The target is a tetratricopeptide repeat protein from Synechococcus sp. PCC 7336.

Target sequence: MSDDEYRRKGELAMRLRRNGDYEAAYHLFVELISRFPQKFGMHLMAGDMADKTNRFEEKEKHFKNASRLYPTHEFASVLYFHALLDNGRKSDAILEMKRFYSVGKPNEYRQLIKDLKEGAIKSESSKKFLLQIEDALNTT

Starting minibinder: MDEERLLALLRRALASASYMGDEDQKEEIRRIIRRILDDGDPDEEQIQRVLNQYARNLEALALI

Structure prediction before any mutation:
């Protein structure tokens, strides 16, 4: 596949997405991933379209791939973290947060923890999750 | 949409604004999150504007 074909199909997929045709856009982004697996942005777009089309297992996979291609990108890490939570995989989400703490500047993760501390007053599930996060971050 | 999922979406949008260096958008998103956490009050119009910008941020990042 040439660079011209990549660009043309990427533009078509973006146009479908902007027009709300998420299913068609998703299939094009997945094709582009299979042919250009190192294109960070296509993994983000495939994950976004998987979210819009309720493909939560595929969303997790696509955002995992994005976070692995760019390990110090907090936004990609946060996307993967929330995709894991959407699938009920709290322990794996905490492991991703811990991984990011070891390689990047956890600006957004610090804000999330602050919000959880304030919400823990209102919810036992928030208290439990916060304790799991704090235990993971305090152990090396 | 339940509150936990809404907060997760807003935190994704916040992370995108942070990566784009959009301080005004970051402040707006933080304020919306705070209102939900403190008052349980999601402002649907503000949320929709934020999610529209999130979609534009994703497109910009994907072209890199």
């Amino acid at each position: 596949m040439s660079d011209d074909e990549y660009r043309r199909k990427g533009e078509l997929a973006m146009r479908l997405r902007r027009n709300g045709d998420y299913e068609a856009a998703y299939h094009l982004f997945v094709e582009l991933i299979s042919r250009f697996p190192q294109k960070f942005g296509m993994h983000l777009m495939a994950g976004d379209m998987a979210d819009k089309t309720n493909r939560f297992e595929e969303k997790e996979k696509h955002f995992k791939n994005a976070s692995r291609l760019y390990p110090t990108h907090e936004f990609a890490s946060v996307l993967y973290f929330h995709a894991l939570l959407d699938n009920g995989r709290k322990s794996d989400a905490i492991l991703e947060m811990k991984r990011f703490y070891s390689v990047g500047k956890p600006n957004e993760y610090r804000q999330l923890i602050k919000d959880l501390k304030e919400g823990a007053i209102k919810s036992e599930s928030s208290k439990k999750f916060l304790l799991q996060i704090e235990d993971a971050l305090n152990t090396t | 949409m339940d509150e936990e999922r809404l907060l997760a979406l807003l935190r994704r949008a916040l992370a995108s604004a942070s990566y784009m260096g959009d301080e005004d958008q970051k402040e707006e998103i933080r304020r919306i999150i705070r209102r939900i956490l403190d008052d349980g009050d999601p402002d649907e119009e503000q949320i929709q504007r934020v999610l529209n910008q999130y979609a534009r941020n994703l497109e910009a990042l994907a072209l890199i």

All structures and changes in binding described here come from calculation, and none has been observed experimentally.

## Round 1: L9Q

L9Q is predicted to bind worse. Leu9, in the binder's first helix, has no steady contact with the target, and glutamine only grazes the target's Asp51. The contacts do not explain the loss, and the starting design remains the template.

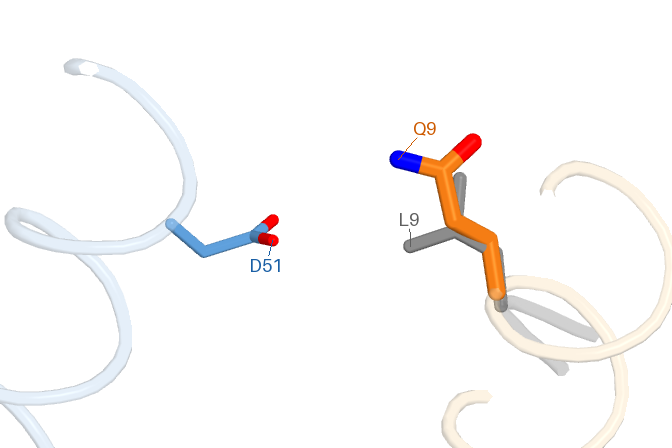
L9Q near the target's Asp51, with the old side chain gray, the new one orange and target residues blue. Throughout, dashed lines are the polar contacts of just the one model drawn; the description keeps to bonds found in a majority of the models.

## Round 2: A8F + I33F + E59D

The calculation strongly disfavors A8F + I33F + E59D, and finds no reliable bound arrangement. In the template, Ala8 lies against the target's His82 and Ile33 brushes its Asp115. Glu59, in helix 3, packs against target Met14 and Arg18 and forms a salt bridge with the latter. Aspartate may be too short for that bridge, or the phenylalanines too bulky.

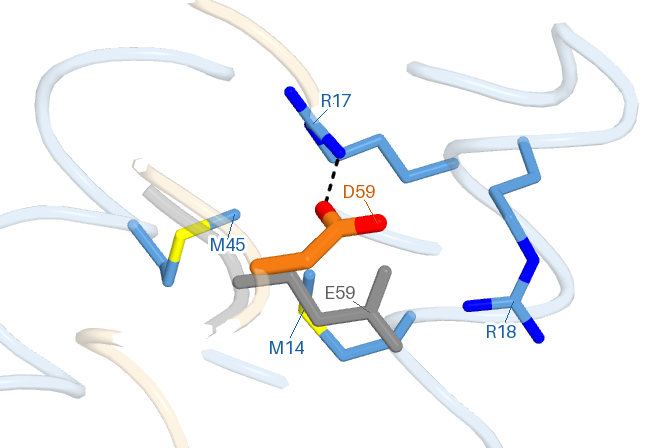
E59D with the target's Met14, Arg17, Arg18 and Met45.

## Round 3: L37Y + E59I

With L37Y + E59I, the design is predicted to bind worse. Tyr37, in helix 2, still rests on the target's Asp115 and adds Gly119, but the backbone hydrogen bond to Lys122 disappears. Ile59 keeps target Met14 but cannot form the Arg18 salt bridge. These polar losses may outweigh the extra packing gained along helix 3.

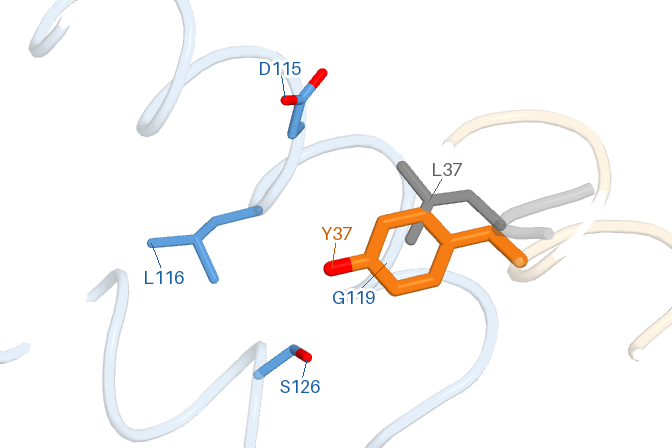
L37Y with the target's Asp115, Leu116, Gly119 and Ser126.

## Round 4: R34Q + E59T

R34Q + E59T is predicted to bind far worse, with no dependable model of the complex. Removing the binder's Arg34 should relieve repulsion from the target's Lys114, so suspicion falls on Thr59, which lacks the charge to pair with target Arg18. Neither substitution is isolated here.

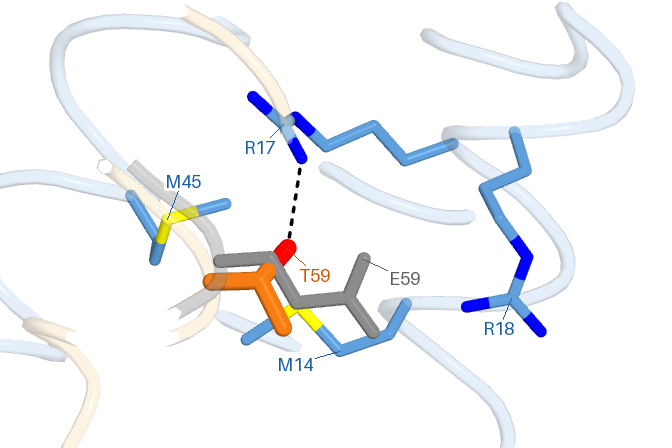
E59T with the target's Met14, Arg17, Arg18 and Met45.

## Round 5: L63W

The calculation strongly favors L63W. Leu63, in the loop after helix 3, only skims the target's Met14. Tryptophan spreads across target Tyr6, Arg7, Gly10, Glu11 and Met14. Glycine's lack of a side chain probably leaves a hollow in this helix that the broad indole ring can fill. This design becomes the template.

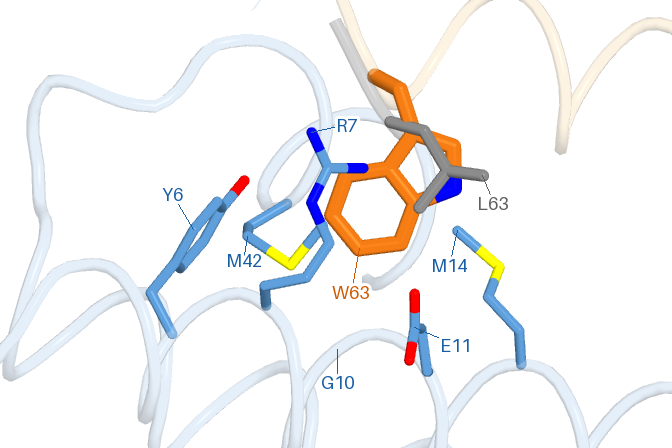
L63W with the target's Tyr6, Arg7, Gly10, Glu11, Met14 and Met42.

## Round 6: L58E + E59R

L58E + E59R is predicted to bind far worse and yields no trustworthy complex. The template's Leu58 sits against target Leu44, Asp48 and Phe75, where glutamate would bring charge to a greasy patch beside another acid. Arginine at binder position 59 would turn attraction to the target's Arg18 into repulsion. Either could be responsible.

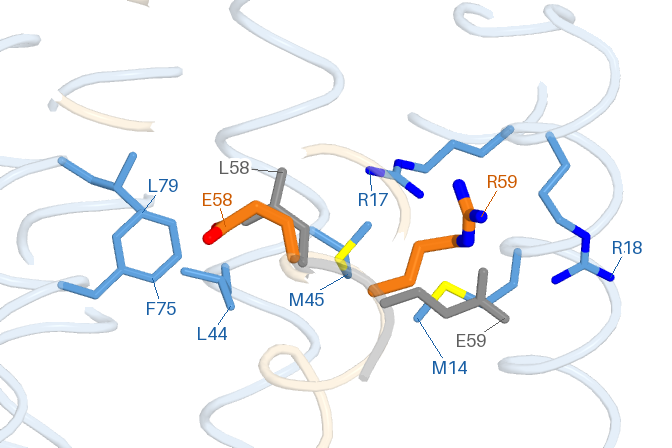
L58E + E59R laid onto the earlier design's pose, with the target's Met14, Arg17, Arg18, Leu44, Met45, Phe75 and Leu79.

## Round 7: R11Q + D38F

Predicted binding is essentially unchanged by R11Q + D38F. Gln11, in helix 1, keeps arginine's packing against the target's His82 and Leu112 and adds a hydrogen bond to His82. Phe38 trades aspartate's salt bridge with target Lys122 for contact with Glu118, while the binder's Glu3 takes over the bridge. The exchanges appear to balance, and the template stays.

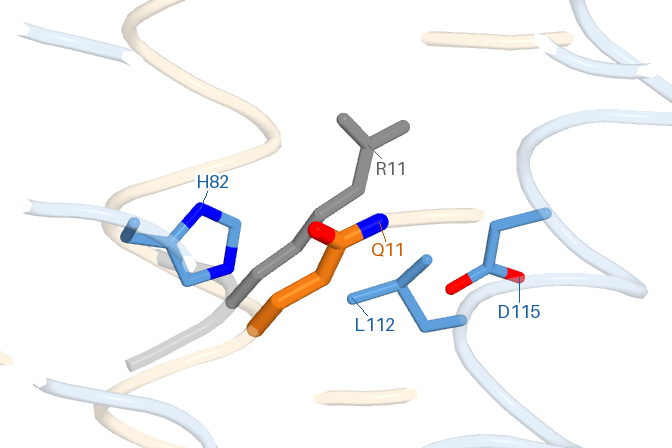
R11Q with the target's His82, Leu112 and Asp115.

## Round 8: E3K + R12K

E3K + R12K, both in helix 1, is predicted to bind better. Lys12 retains the packing against target Leu79 and His82, shedding both a salt bridge with Asp51 and an unfavorable approach to Lys59. Position 3 goes from no steady contact to a like charge near the target's Lys122. These mixed changes do not clearly explain the gain. Both substitutions enter the template.

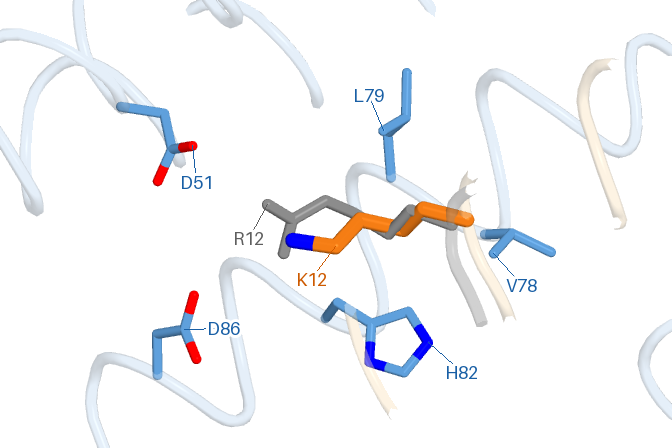
R12K with the target's Asp51, Val78, Leu79, His82 and Asp86.

## Round 9: E59Y

On its own, E59Y is strongly disfavored by the calculation, which no longer places the binder reliably. The binder's Glu59 had lain against target Met14 and paired with Arg18, whereas tyrosine is bulky and neutral. Every variant so far that replaces this glutamate has fared worse, suggesting that its charge and reach both matter.

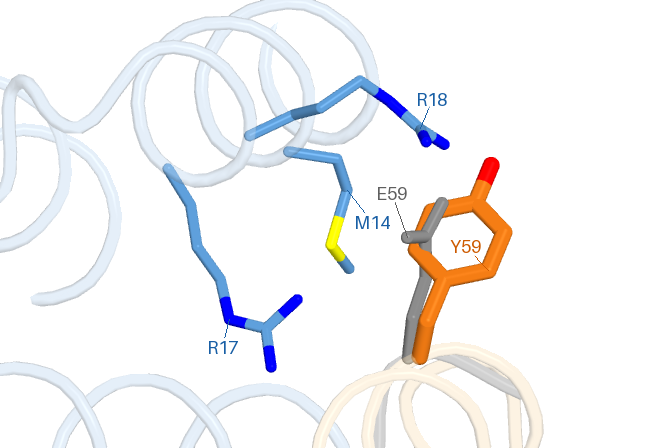
E59Y with the target's Met14, Arg17 and Arg18.

## Round 10: A55D

A55D is predicted to bind about as well as the template and is not kept. This helix 3 position retains its backbone hydrogen bond to the target's Arg17, and aspartate adds salt bridges with Arg17 and Lys52. It also approaches the target's Asp48, whose repulsion may cancel the benefit.

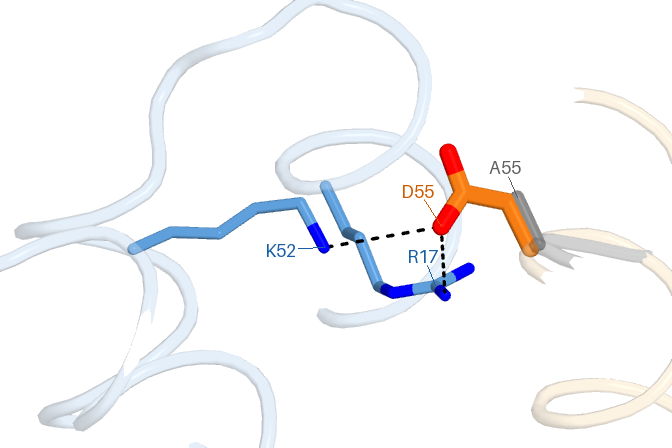
A55D with the target's Arg17 and Lys52.

## Round 11: S18N + L37V + L58S

The triple substitution S18N + L37V + L58S is predicted to bind far worse, leaving the bound position uncertain. In the template, Ser18 donates a hydrogen bond to target Glu108, Leu37 rests on Asp115, and Leu58 covers Leu44, Asp48 and Phe75. A small polar serine would leave that last patch poorly covered, though the other changes may contribute.

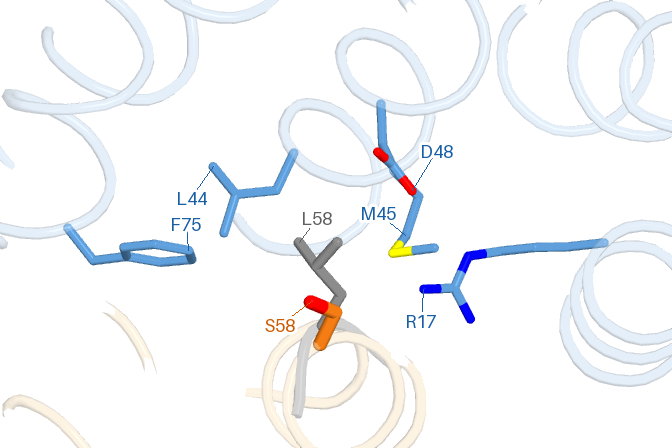
L58S with the target's Arg17, Leu44, Met45, Asp48 and Phe75.

## Round 12: S16G + S18R + Y19D

The calculation favors S16G + S18R + Y19D, clustered in helix 1. Arg18 replaces serine's hydrogen bond to target Glu108 with a salt bridge and also lies along Asn107. Asp19 gives up tyrosine's hydrogen bond to target Tyr70 for one to His73, and packs against His73 and Phe75. Gly16 largely loses serine's contact with Phe75.

Farther away, the binder's Glu59 gains a salt bridge with target Arg17. The new polar pairings plausibly drive the improvement, though their shares cannot be separated. All three substitutions are carried forward.

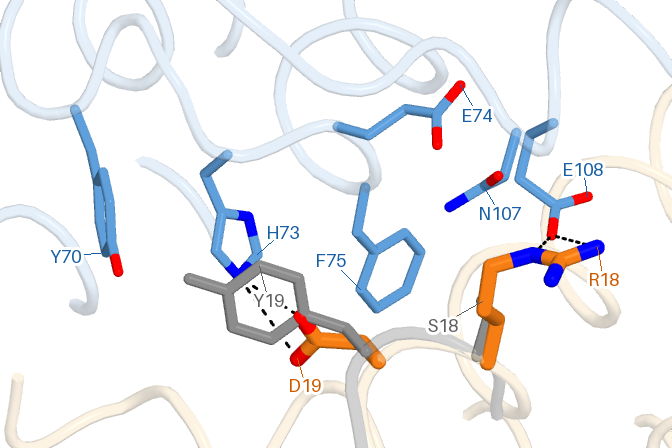
Y19D + S18R with the target's Tyr70, His73, Glu74, Phe75, Asn107 and Glu108.

## Round 13: A8F + D19E + L61K

A8F + D19E + L61K is predicted to bind far worse, and no convincing complex emerges. Lysine puts a charge where the binder's Leu61 meets the hydrophobic Leu44 and Phe75 of the target. Lengthening Asp19 could disturb its hydrogen bond to target His73, and Phe8 adds bulk where alanine just reaches target His82. The cause remains unresolved.

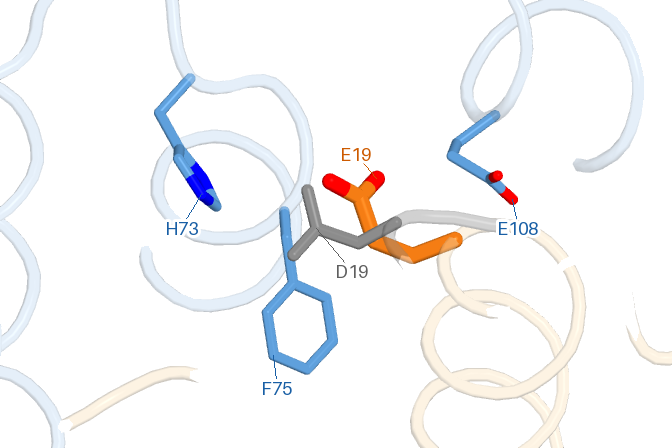
D19E with the target's His73, Phe75 and Glu108.

## Round 14: D19E + W63Y

Binding is predicted to be far worse with D19E + W63Y. Glu19 still touches the target's His73 and Phe75 but loses the hydrogen bond. Tyr63 reaches only target Met14, abandoning the tryptophan's footprint on Tyr6, Arg7, Gly10, Glu11 and Met42. The neighboring binder residue Ile64 also loses its packing and backbone hydrogen bond with target Phe40. A smaller ring seems unable to anchor this tail, although D19E may share the cost.

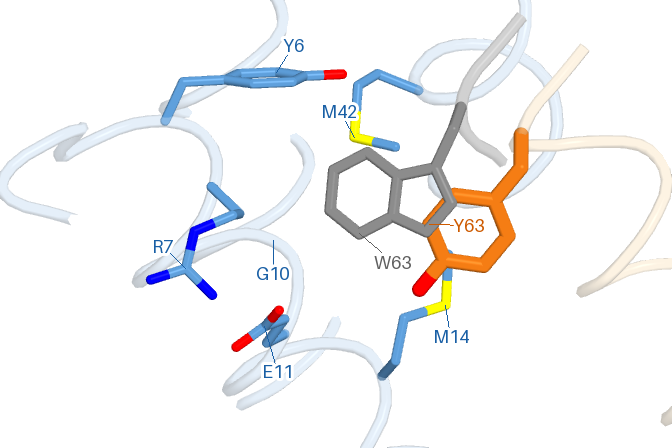
W63Y with the target's Tyr6, Arg7, Gly10, Glu11, Met14 and Met42.

## Round 15: R18Y

R18Y is disfavored by the calculation. The binder's Tyr18 keeps contact with target Asn107 and Glu108 and adds a hydrogen bond to Gln111. However, the Glu108 salt bridge is gone, and binder Asp19 stops packing against His73. Charge pairing appears to be worth more here than a wider neutral contact.

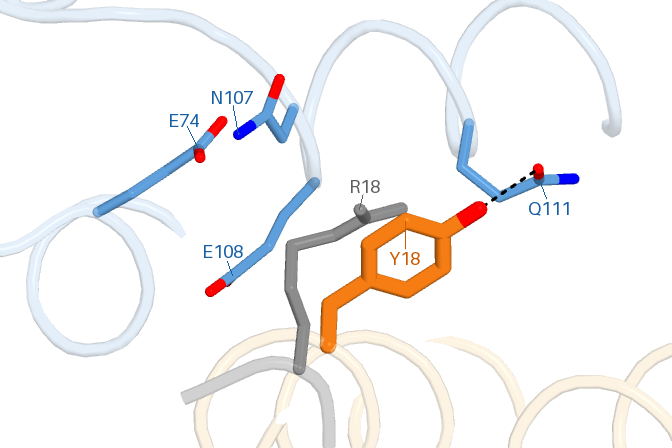
R18Y with the target's Glu74, Asn107, Glu108 and Gln111.

## Round 16: D38W

The calculation is indifferent to D38W, so the template stands. The binder's Asp38 now only grazes target Lys122, and tryptophan does little more, brushing Glu118 and Lys122. As with phenylalanine in round 7, a ring seems to gain little at this edge of the interface.

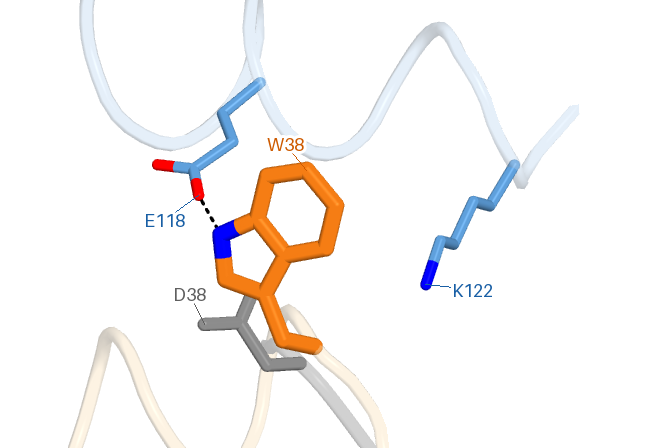
D38W with the target's Glu118 and Lys122.

## Round 17: K12Y

K12Y leaves predicted binding about level. Tyrosine preserves the packing against target Leu79 and His82 and adds hydrogen bonds to Lys59, Asp86 and the backbone of Ala83. Meanwhile, the binder's Arg11 loses target Leu112 and its Asp115 salt bridge, and binder Leu14 leaves Glu108. Helix 1 appears to exchange one set of contacts for another, and Lys12 is retained.

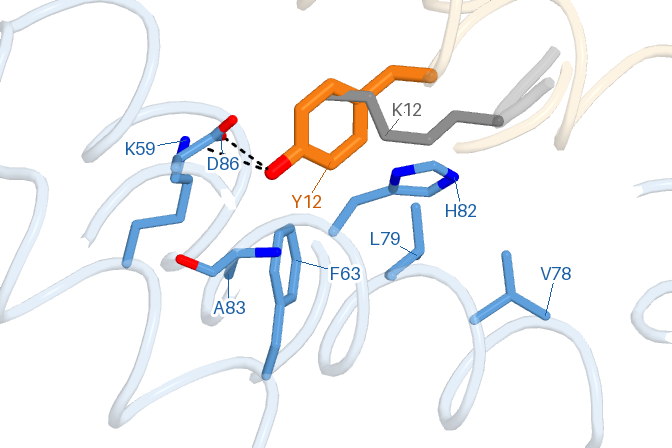
K12Y with the target's Lys59, Phe63, Val78, Leu79, His82, Ala83 and Asp86.

## Round 18: G16L + R34Y + L61T

G16L + R34Y + L61T is predicted to bind far worse. Leu16 makes fuller contact with the target's Phe75 than glycine does, but Thr61 loses that ring and keeps only Leu44. Tyr34 gives up arginine's salt bridge with target Glu118. Helix 1 also sheds packing against target His73, Glu108 and Leu112, perhaps because the leucine nudges it outward.

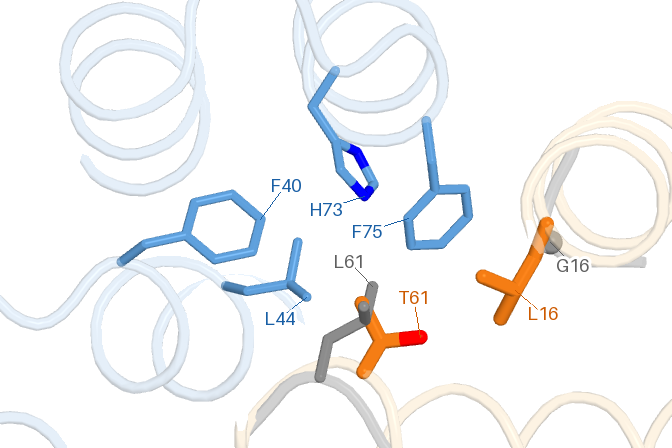
L61T + G16L with the target's Phe40, Leu44, His73 and Phe75.

## What the predictions favor

The best design is the round 12 template, carrying E3K + R12K + S16G + S18R + Y19D + L63W. It is predicted to bind far better than the start, with a confidently modelled interface.

Final sequence: MDKERLLALLRKALAGARDMGDEDQKEEIRRIIRRILDDGDPDEEQIQRVLNQYARNLEALAWI

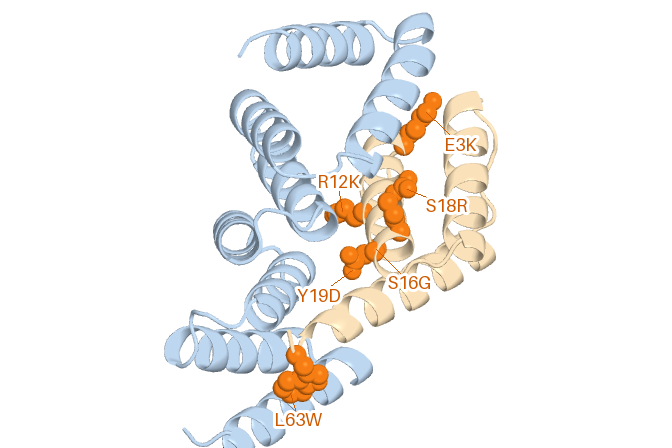
The final complex, with the target pale blue, the binder pale orange and side chains that differ from the start as orange spheres.

The predictions most clearly favor tryptophan at binder position 63, over the target's Gly10, and glutamate at 59, facing the target's Arg17 and Arg18. They also support leucines at 58 and 61 around target Phe75, although these were replaced only alongside other substitutions.

In helix 1, the favored combination is arginine at 18 opposite target Glu108, aspartate at 19 bonded to target His73, and a small residue at 16, with direct evidence only for the arginine. Binder positions 12, 38 and 55 tolerate some variation, but added contacts there bring no predicted gain on their own.

The calculations argue against replacing Glu59, shrinking Trp63 or putting polar side chains at 58 and 61. Lengthening Asp19 and adding bulk at 8 are also suspect, though neither is tested alone.